# Antibody substitutions at a basic strand of methionine–tRNA ligase

The most distinctive residue of this site is a methionine, a hydrophobic side chain set in a short run of arginine and lysine. It belongs to the target, methionine–tRNA ligase, and the binder was an antibody Fv.

Target sequence: MTPITKSQSDANAGNGTAPQKAKVKLEDFLKLEIRVGKIIVAERVQGSDKLLRLEFDFGNEKRQILAGIAQNYTPESLVGKQMPVIVNLEPRKMRGLESQGMILAIDAANDCALLHPNKEVPNGSRVT

Starting Fv: VH: QVQLVQSGAEVKKPGSSVKVSCKASGGSINDYAFSWVRQAPGQGLEYLGEVVPYWDFTNYNKKFKGRVTITADKSTSTAYMELSSLRSEDTAVYYCAREETIFKLNGDYPYYWGQGTMVTVSS VL: DVVMTQSPLSLPVTLGQPASISCRSSQSLLGLAGYMYLNWFQQRPGQSPRRLIYKALLRDSGVPDRFSGSGSGTDFTLKISRVEAEDVGVYYCMQDLKGPLTFGQGTKLEIK

Here is the predicted structure of the unmutated complex.
């Protein structure tokens, strides 16, 4: 995709509240591994009004992921839902919890919208 | 080399507030958790709370909730602890501590303490 | 809150001899990943604390191998195989599984 590389002049355009990130090459984006996981456990994190502890089923493995969506979603409303997850981030820890990926979500003003496949897919399906 | 530098000693009157800073060198502030711990003269260590900027997470010891506010400033790589409605029993050395929230490729997992900030509350 | 209880609170030791410090938690410190979230800190006179051991068993970078941690669940031990003059200070255990983080009372190690 070499011919599609654009000028650097657009790198920092933004919404007016945060700096725009620099442009990246397609090859850098392709380093991310994004897979569909199904939430099989959701529960609140002790001492936090914002974090949920989620367990995702990816078919061949399960992962614990922390997500800052507790003020928008109840744990019960999430179990059984599928969503895209970045699975090759370095783990991050929080107390006795490790987060082994990151959900993709939409920051929408007074809400946080989640992303779901428009039809059910096998757990672990690759997102491209 | 010094990894965390705290603001200087303070003498305060009862009922006032104090804000202690803790400036981190190296790395992105999003890579760290900052904890605040105090030590009254001749006493042990007592946790006040923490901030984890990556998670937009704060936690406070309930003993101090309503009097303690902990924040972080990404642009200056500085964590802050503010304690309000000071009492004489708040006289202590106040420490910040920093822990990595992500493993580095070289396997290091450092945990650093600041030099401490003496806060004396007296009339 | 998780209560951390250390013993002894005062530990006079002959130079070159072993020392052992106990820490008991009121609740299990076993996390979901199978680690015990128990830390040991050393505070030398007039200095800030320094971490020695994390996750109950793991030595921090630069900590001499004469220091070791052991234990599981609610019962933990810090051992010093041969006490040196530089080991004088106060030792604290701390749990970081459940907020608020809590410390033991401290154990003052002295050379007799």
């Amino acid at each position: 995709m070499t011919p599609i590389t654009k000028s650097q002049s657009d790198a920092n355009a933004g919404n007016g509240t945060a700096p725009q990130k620099a442009k990246v090459k397609l090859e850098d984006f392709l380093k991310l591994e994004i897979r569909v996981g199904k939430i099989i456990v959701a529960e609140r994190v002790q001492g936090s009004d914002k974090l949920l502890r989620l367990e995702f089923d990816f078919g061949n493995e399960k992962r614990q992921i922390l997500a800052g969506i507790a003020q928008n979603y109840t744990p019960e409303s999430l179990v059984g839902k599928q969503m895209p997850v970045i699975v090759n981030l370095e783990p991050r820890k929080m107390r006795g919890l490790e987060s082994q990926g990151m959900i993709l979500a939409i920051d929408a003003a007074n809400d946080c919208a989640l992303l779901h496949p428009n039809k059910e897919v096998p757990n672990g399906s690759r997102v491209t | 080399q010094v990894q965390l530098v705290q603001s200087g000693a303070e003498v305060k009157k009862p009922g006032s507030s104090v804000k202690v800073s803790c400036k981190a060198s190296g790395g992105s502030i999003n890579d760290y958790a900052f904890s605040w711990v105090r030590q009254a003269p001749g006493q042990g260590l007592e946790y006040l709370g923490e901030v984890v900027p990556y998670w937009d997470f704060t936690n406070y010891n309930k003993k101090f909730k309503g009097r303690v506010t902990i924040t972080a400033d990404k642009s200056t790589s500085t964590a802050y602890m503010e304690l309000s409605s000071l009492r004489s029993e708040d006289t202590a050395v106040y420490y910040c501590a920093r822990e990595e929230t992500i493993f580095k490729l070289n396997g290091d997992y450092p945990y650093y303490w600041g030099q401490g900030t003496m806060v004396t509350v007296s009339s | 809150d998780v209560v951390m209880t250390q013993s002894p609170l005062s530990l006079p030791v002959t130079l070159g001899q072993p020392a052992s410090i106990s820490c008991r938690s009121s609740q299990s410190l076993l996390g979901l990943a199978g680690y015990m979230y128990l830390n040991w800190f050393q505070q030398r006179p007039g200095q800030s604390p320094r971490r020695l051991i994390y996750k109950a068993l793991l030595r921090d970078s630069g900590v001499p191998d004469r220091f070791s941690g052991s234990g599981s669940g609610t019962d933990f031990t810090l051992k010093i195989s041969r006490v040196e003059a530089e080991d004088v200070g106060v030792y604290y255990c701390m749990q970081d599984l459940k907020g608020p983080l809590t410390f033991g009372q401290g154990t003052k190690l002295e050379i007799k």

All structures and effects on binding described here were computed, and none was measured. Numbering is sequential along each chain and follows no antibody scheme. Binder residues are marked heavy or light, and residues without a chain label, such as that methionine, M94, belong to the target. Each design was built on the running best and compared with it.

## Heavy-chain loops along P91 to M94

The first design, heavy V52I, was predicted to strengthen binding and became the running best. The starting Fv could not be placed reliably on the target, so there were no earlier contacts to compare. In the new model, heavy I52 in CDR-H2 rested against M94. Isoleucine keeps the branched shape of valine and adds a carbon, which plausibly helped it reach the methionine.

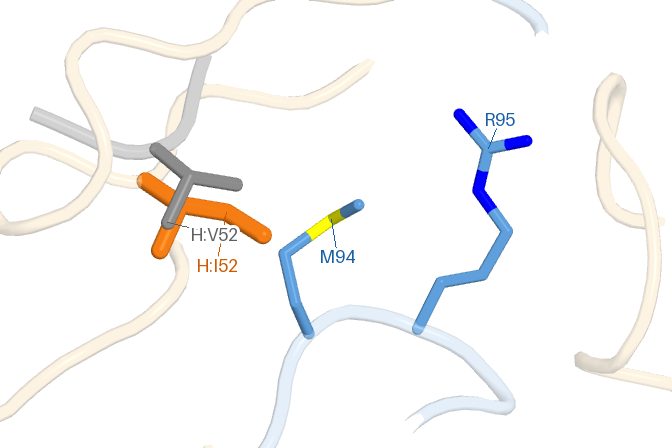
Heavy V52I beside target M94 and R95, with the old side chain in gray, the new one in orange and target residues in blue. Only one of the repeated predictions is pictured each time, with dashes for its possible hydrogen bonds; the description keeps to bonds found in a majority of the models.

Heavy F103E, in CDR-H3, increased predicted affinity and was carried forward. Both phenylalanine and glutamate lay against P91 and made a backbone-to-backbone hydrogen bond with it. The glutamate also brought a negative charge close to E98, which would normally be unfavorable, so the contacts did not explain the gain.

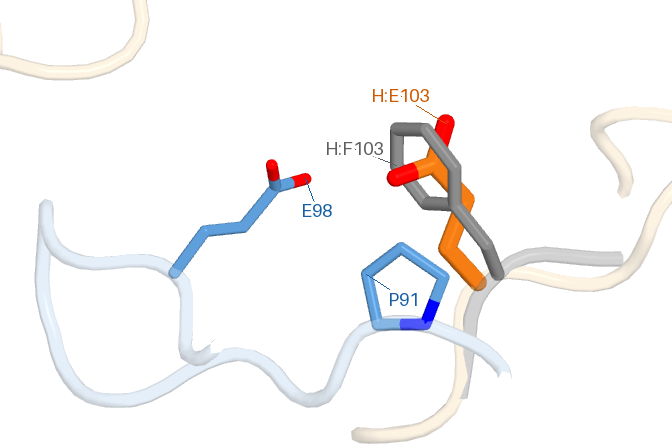
Heavy F103E with target P91 and E98.

Heavy Y54Q was predicted to weaken binding greatly and was dropped. In CDR-H2, the tyrosine had leaned on T2, P3 and R92 and hydrogen-bonded to the backbone of M1. Glutamine only grazed K50, and the Fv shifted. New hydrogen bonds formed to G47 and S48, but heavy W55 lost its contact with L66 and its bond to the K93 backbone. The heavy N30 backbone also let go of R92, and heavy E103 came near the similarly charged E90. The aromatic ring probably helped hold the loop in register.

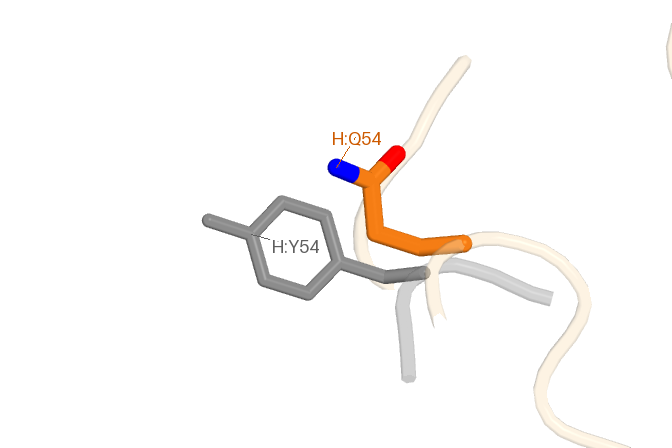
Heavy Y54Q, with the old binder laid onto the new pose.

With heavy I102G, predicted affinity decreased, and the running best stood. The CDR-H3 isoleucine had covered parts of E90 and R92, whereas glycine made only faint contact with P91 and R92. Charged side chains have hydrocarbon stems that a nonpolar neighbor can lie against. Losing that packing, perhaps along with some loop stiffness, was the likely cost.

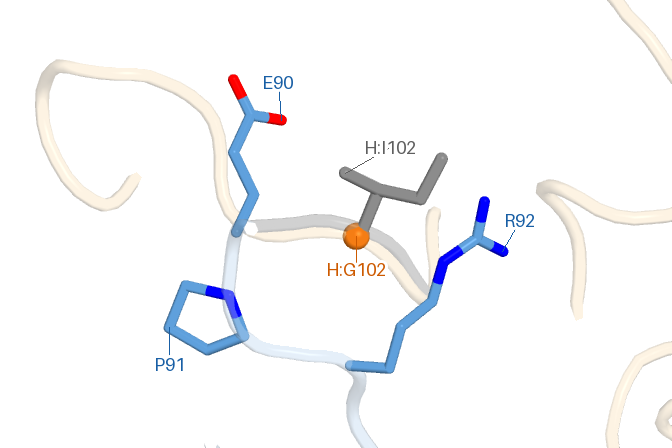
Heavy I102G with target E90, P91 and R92.

## The R53 strand and the surroundings of R95

Light L32R + D96K + K98Q was predicted to be harmful and was not kept. In CDR-L1, light L32 had sat against R53. Arginine preserved that contact and added a salt bridge to E43, but it also put a positive charge beside R53. In CDR-L3, light 96 and light 98 stayed in marginal contact around R95. Repulsion from this basic surface may have outweighed the new salt bridge, although the effects of the substitutions could not be separated.

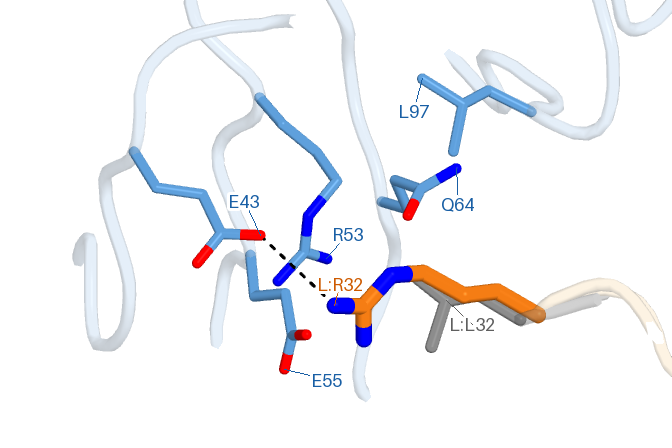
Light L32R with target E43, R53, E55, Q64 and L97.

Heavy E50H + Y54R + N59H caused a large decrease in predicted affinity and was discarded. The model gave no dependable placement, leaving only the old CDR-H2 contacts to interpret. Heavy E50 had formed a salt bridge with R95, heavy N59 had brushed the same arginine, and heavy Y54 had lain against R92 and the target's N-terminus. Removing an acid near one arginine and adding a positive charge near another were both plausible causes.

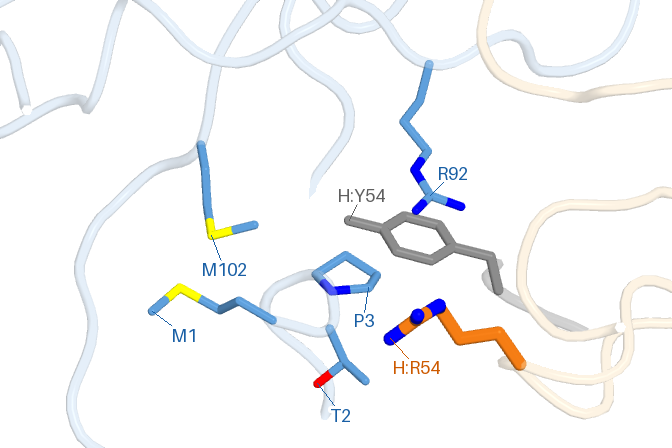
Heavy Y54R, laid onto the earlier design's pose, with target M1, T2, P3, R92 and M102.

The design combining heavy F57S + E103R with light L32N was predicted to weaken binding, so the running best was unchanged. Heavy F57 had spanned G47, S48 and M94, and serine retained only M94. Light N32 gave up R53 for glancing contacts with Q64, G96 and L97, while heavy W55 came away from R92. Heavy R103 kept the P91 contacts and gained packing and a salt bridge with E98. That attractive charge pair apparently could not make up for the packing lost elsewhere.

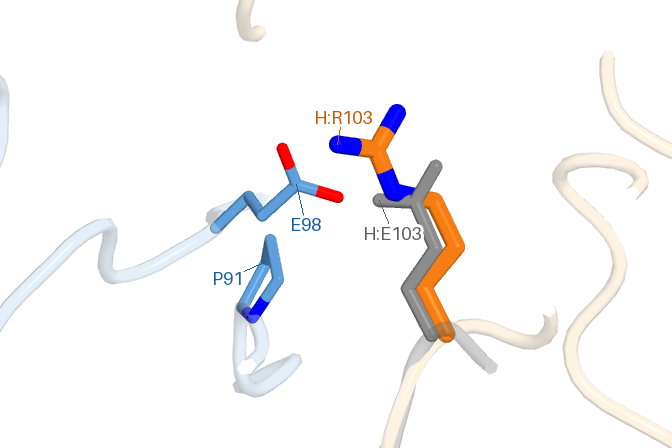
Heavy E103R with target P91 and E98.

## The L51 and L66 patch and the K93 backbone

Heavy W55Q was predicted to be very harmful and was rejected. The CDR-H2 tryptophan had nestled among L51, L66, R92, M94 and S99 while hydrogen-bonding to the K93 backbone. With glutamine, the Fv had no trustworthy position on the target. Glutamine can also donate a hydrogen bond, so the broad nonpolar face of the indole was probably what it failed to replace.

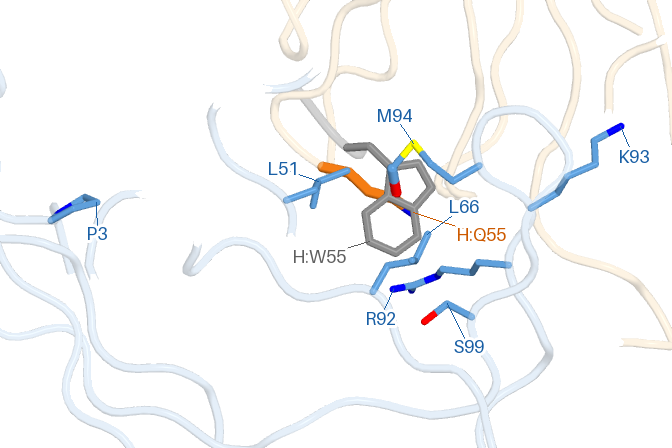
Heavy W55Q among target L51, L66, R92, K93, M94 and S99.

Predicted affinity also decreased sharply for heavy W55Y + E100Q + T101S, which was set aside. Tyrosine still reached L51, L66 and M94, but it lost R92, S99 and the bond to K93. In CDR-H3, heavy S101 kept the threonine's backbone pairing with K93 and lost its hydrogen bond to R92. Heavy Q100 gave up a faint contact with K93, the Fv shifted, and heavy Y109 also left that lysine. A smaller ring may have been insufficient at heavy 55, though the other substitutions could have contributed.

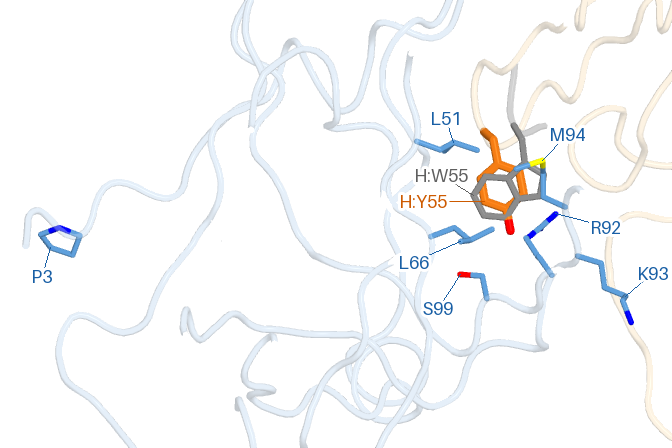
Heavy W55Y among target L51, L66, R92, K93, M94 and S99.

## Around R92

Heavy Y54D was predicted to weaken binding severely and was not retained. The tyrosine's contacts with R92 and the N-terminus gave way to a backbone hydrogen bond with K50. The Fv moved, with CDR-H2 picking up contacts at V45, G47 and S48. Meanwhile heavy N30 lost its bond to R92, and heavy W55 lost S99 and the K93 backbone. Since neutral glutamine had caused a similar shift, the missing ring was a likelier explanation than the added charge.

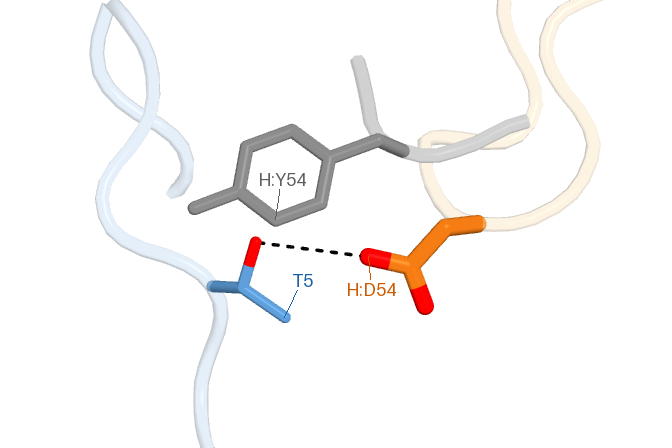
Heavy Y54D near target T5, with the old binder laid onto the new pose.

Heavy D31W + T101Y together with light D96W was predicted to be highly harmful, and the running best stayed. Heavy D31 in CDR-H1 had made a salt bridge with R92, heavy T101 had hydrogen-bonded to R92 and the K93 backbone, and light D96 had skimmed R95 and G96. No reliable arrangement emerged for the variant. The bulky rings probably removed the polar partners of R92 and crowded the strand, but no single substitution could be blamed.

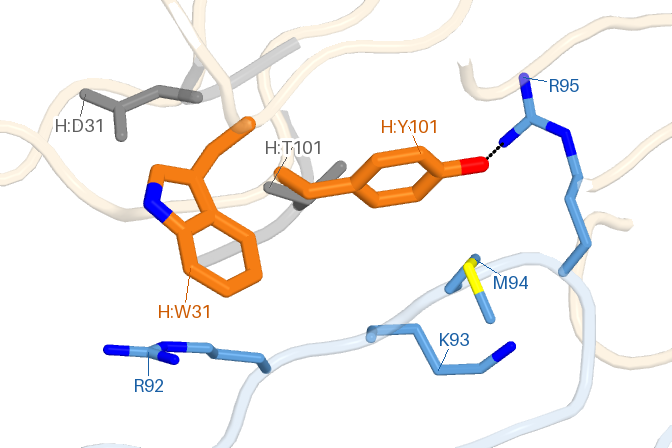
Heavy T101Y and heavy D31W with target R92, K93, M94 and R95.

## The R95 loop and the light-chain flank

Heavy N59D + K104F with light L32F increased predicted affinity, and this design became the running best. Where asparagine had hardly reached R95, heavy D59 lay against it and formed a salt bridge. Light F32 traded the leucine's contact with R53 for a wider surface across E55, K62, R63 and Q64. Heavy 104 went from a slight contact with E90 to no consistent contact. The new charge pair and broader aromatic packing were both reasonable sources of the gain, but neither was tested alone.

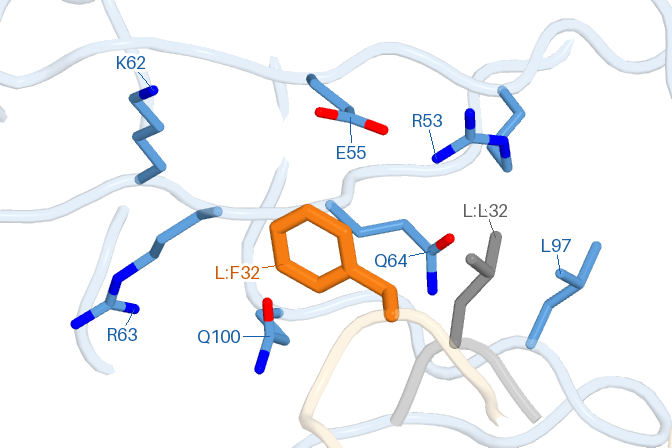
Light L32F with target R53, E55, K62, R63 and Q64.

Heavy T58L + E99D with light F32P was predicted to weaken binding and was dropped. Light P32 met only L97, abandoning the surface that phenylalanine had covered. Heavy D99 kept the glutamate's salt bridge to K93 but no longer lay along the lysine, and heavy L58 lost a marginal contact with G47. Elsewhere, heavy Y47 gained a hydrogen bond to R95, while heavy Y109 lost its packing with E98. Light D96 also lost the salt bridge to K93 and backbone bond to G96 that it made in the running best. The cost may have been spread over several of these changes.

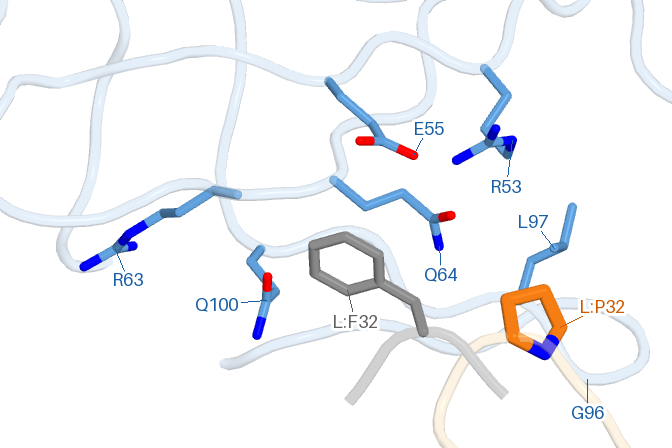
Light F32P with target R53, E55, R63, Q64 and L97.

Light Y37N was predicted to be harmless but offered no advantage, so tyrosine stayed. The CDR-L1 ring had rested on G96, which asparagine scarcely reached. Heavy Y47 gained a hydrogen bond to R95, while packing was lost between heavy E103 and P91, heavy Y109 and E98, and light F32 and R63. These changes were presumably small or offset one another.

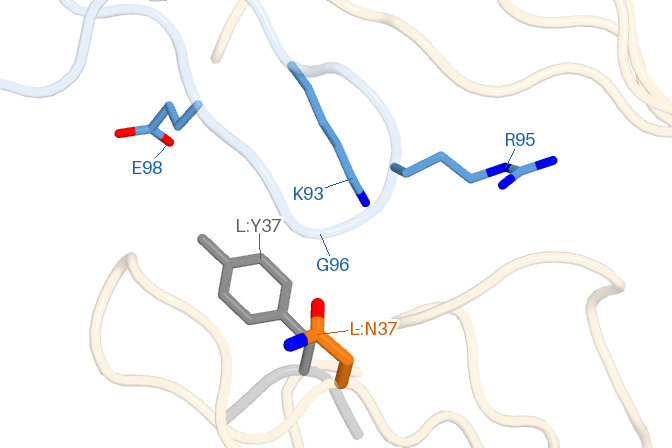
Light Y37N with target K93, R95, G96 and E98.

Light K98V left predicted affinity about the same and was not carried forward. Lysine had only brushed R95, and valine did the same with Q46 and R95, although heavy I102 lost its contact with E90. Tolerance of such different side chains suggested that this CDR-L3 position contributed little.

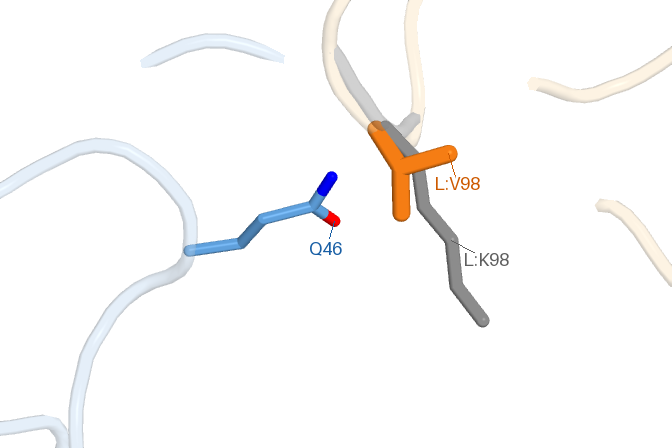
Light K98V near target Q46, with the old binder laid onto the new pose.

Heavy T101R with light D96F + G99D was predicted to weaken binding greatly and was rejected. The complex could no longer be modelled with confidence. Arginine at heavy 101 replaced a small hydrogen-bonding partner of R92 with a long side chain of like charge. Phenylalanine at light 96 removed the acid paired with K93, and light G99D added a side chain where glycine had just reached Q46 and R95. Any of these could have disrupted the fit.

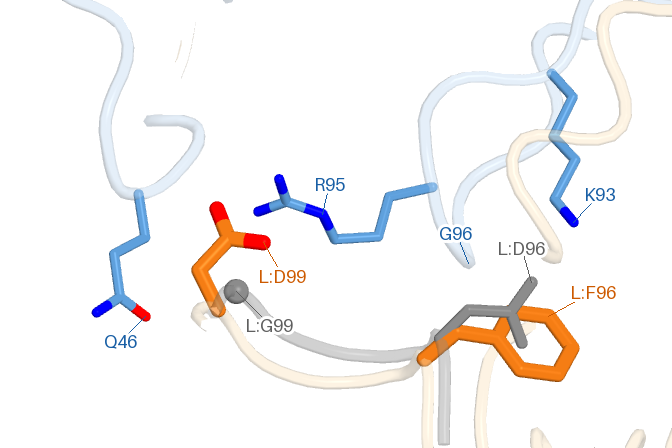
Light G99D and light D96F, laid onto the earlier design's pose, with target Q46, K93, R95 and G96.

## The whole interface

The overall best design carried heavy V52I + N59D + F103E + K104F and light L32F. It was predicted to bind far more strongly than the starting Fv, with moderate confidence in the modelled interface.

Its sequence: VH: QVQLVQSGAEVKKPGSSVKVSCKASGGSINDYAFSWVRQAPGQGLEYLGEVIPYWDFTDYNKKFKGRVTITADKSTSTAYMELSSLRSEDTAVYYCAREETIEFLNGDYPYYWGQGTMVTVSS VL: DVVMTQSPLSLPVTLGQPASISCRSSQSLLGFAGYMYLNWFQQRPGQSPRRLIYKALLRDSGVPDRFSGSGSGTDFTLKISRVEAEDVGVYYCMQDLKGPLTFGQGTKLEIK

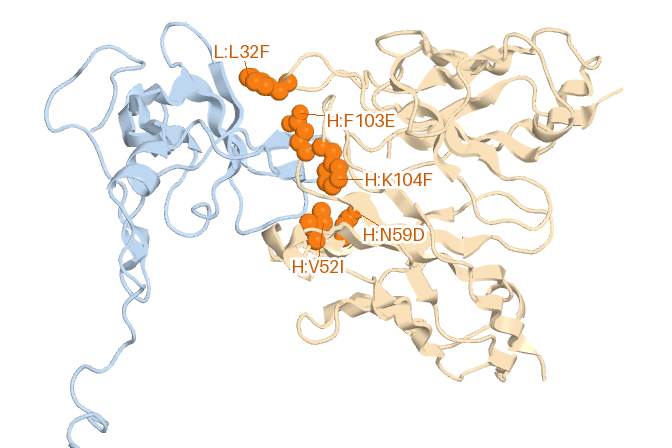
The whole final complex, with the target in pale blue, the binder in pale orange and the side chains that differ from the start as orange spheres.

The predictions favored a nonpolar and aromatic CDR-H2 around M94. The clearest evidence, from single substitutions, supported tryptophan at heavy 55 against L51 and L66, tyrosine at heavy 54 against R92, and isoleucine at heavy 52. In CDR-H3, it supported isoleucine over glycine at heavy 102 and, for unclear reasons, glutamate over phenylalanine at heavy 103.

Combined substitutions suggested that the basic residues flanking M94 were best met by acids and compact polar groups: heavy D31 and heavy T101 for R92, heavy E99 and light D96 for K93, and heavy E50 and heavy D59 for R95. They also pointed to phenylalanine at heavy 57 and light 32. Light 37 and light 98 each tolerated the replacement tested alone.

The predictions argued against trading the CDR-H2 rings for polar side chains, putting bulky residues at heavy 101 or light 96, and removing acids that faced R92, K93 or R95. They also argued against judging a design by a new salt bridge alone, without checking for nearby like charges and lost packing.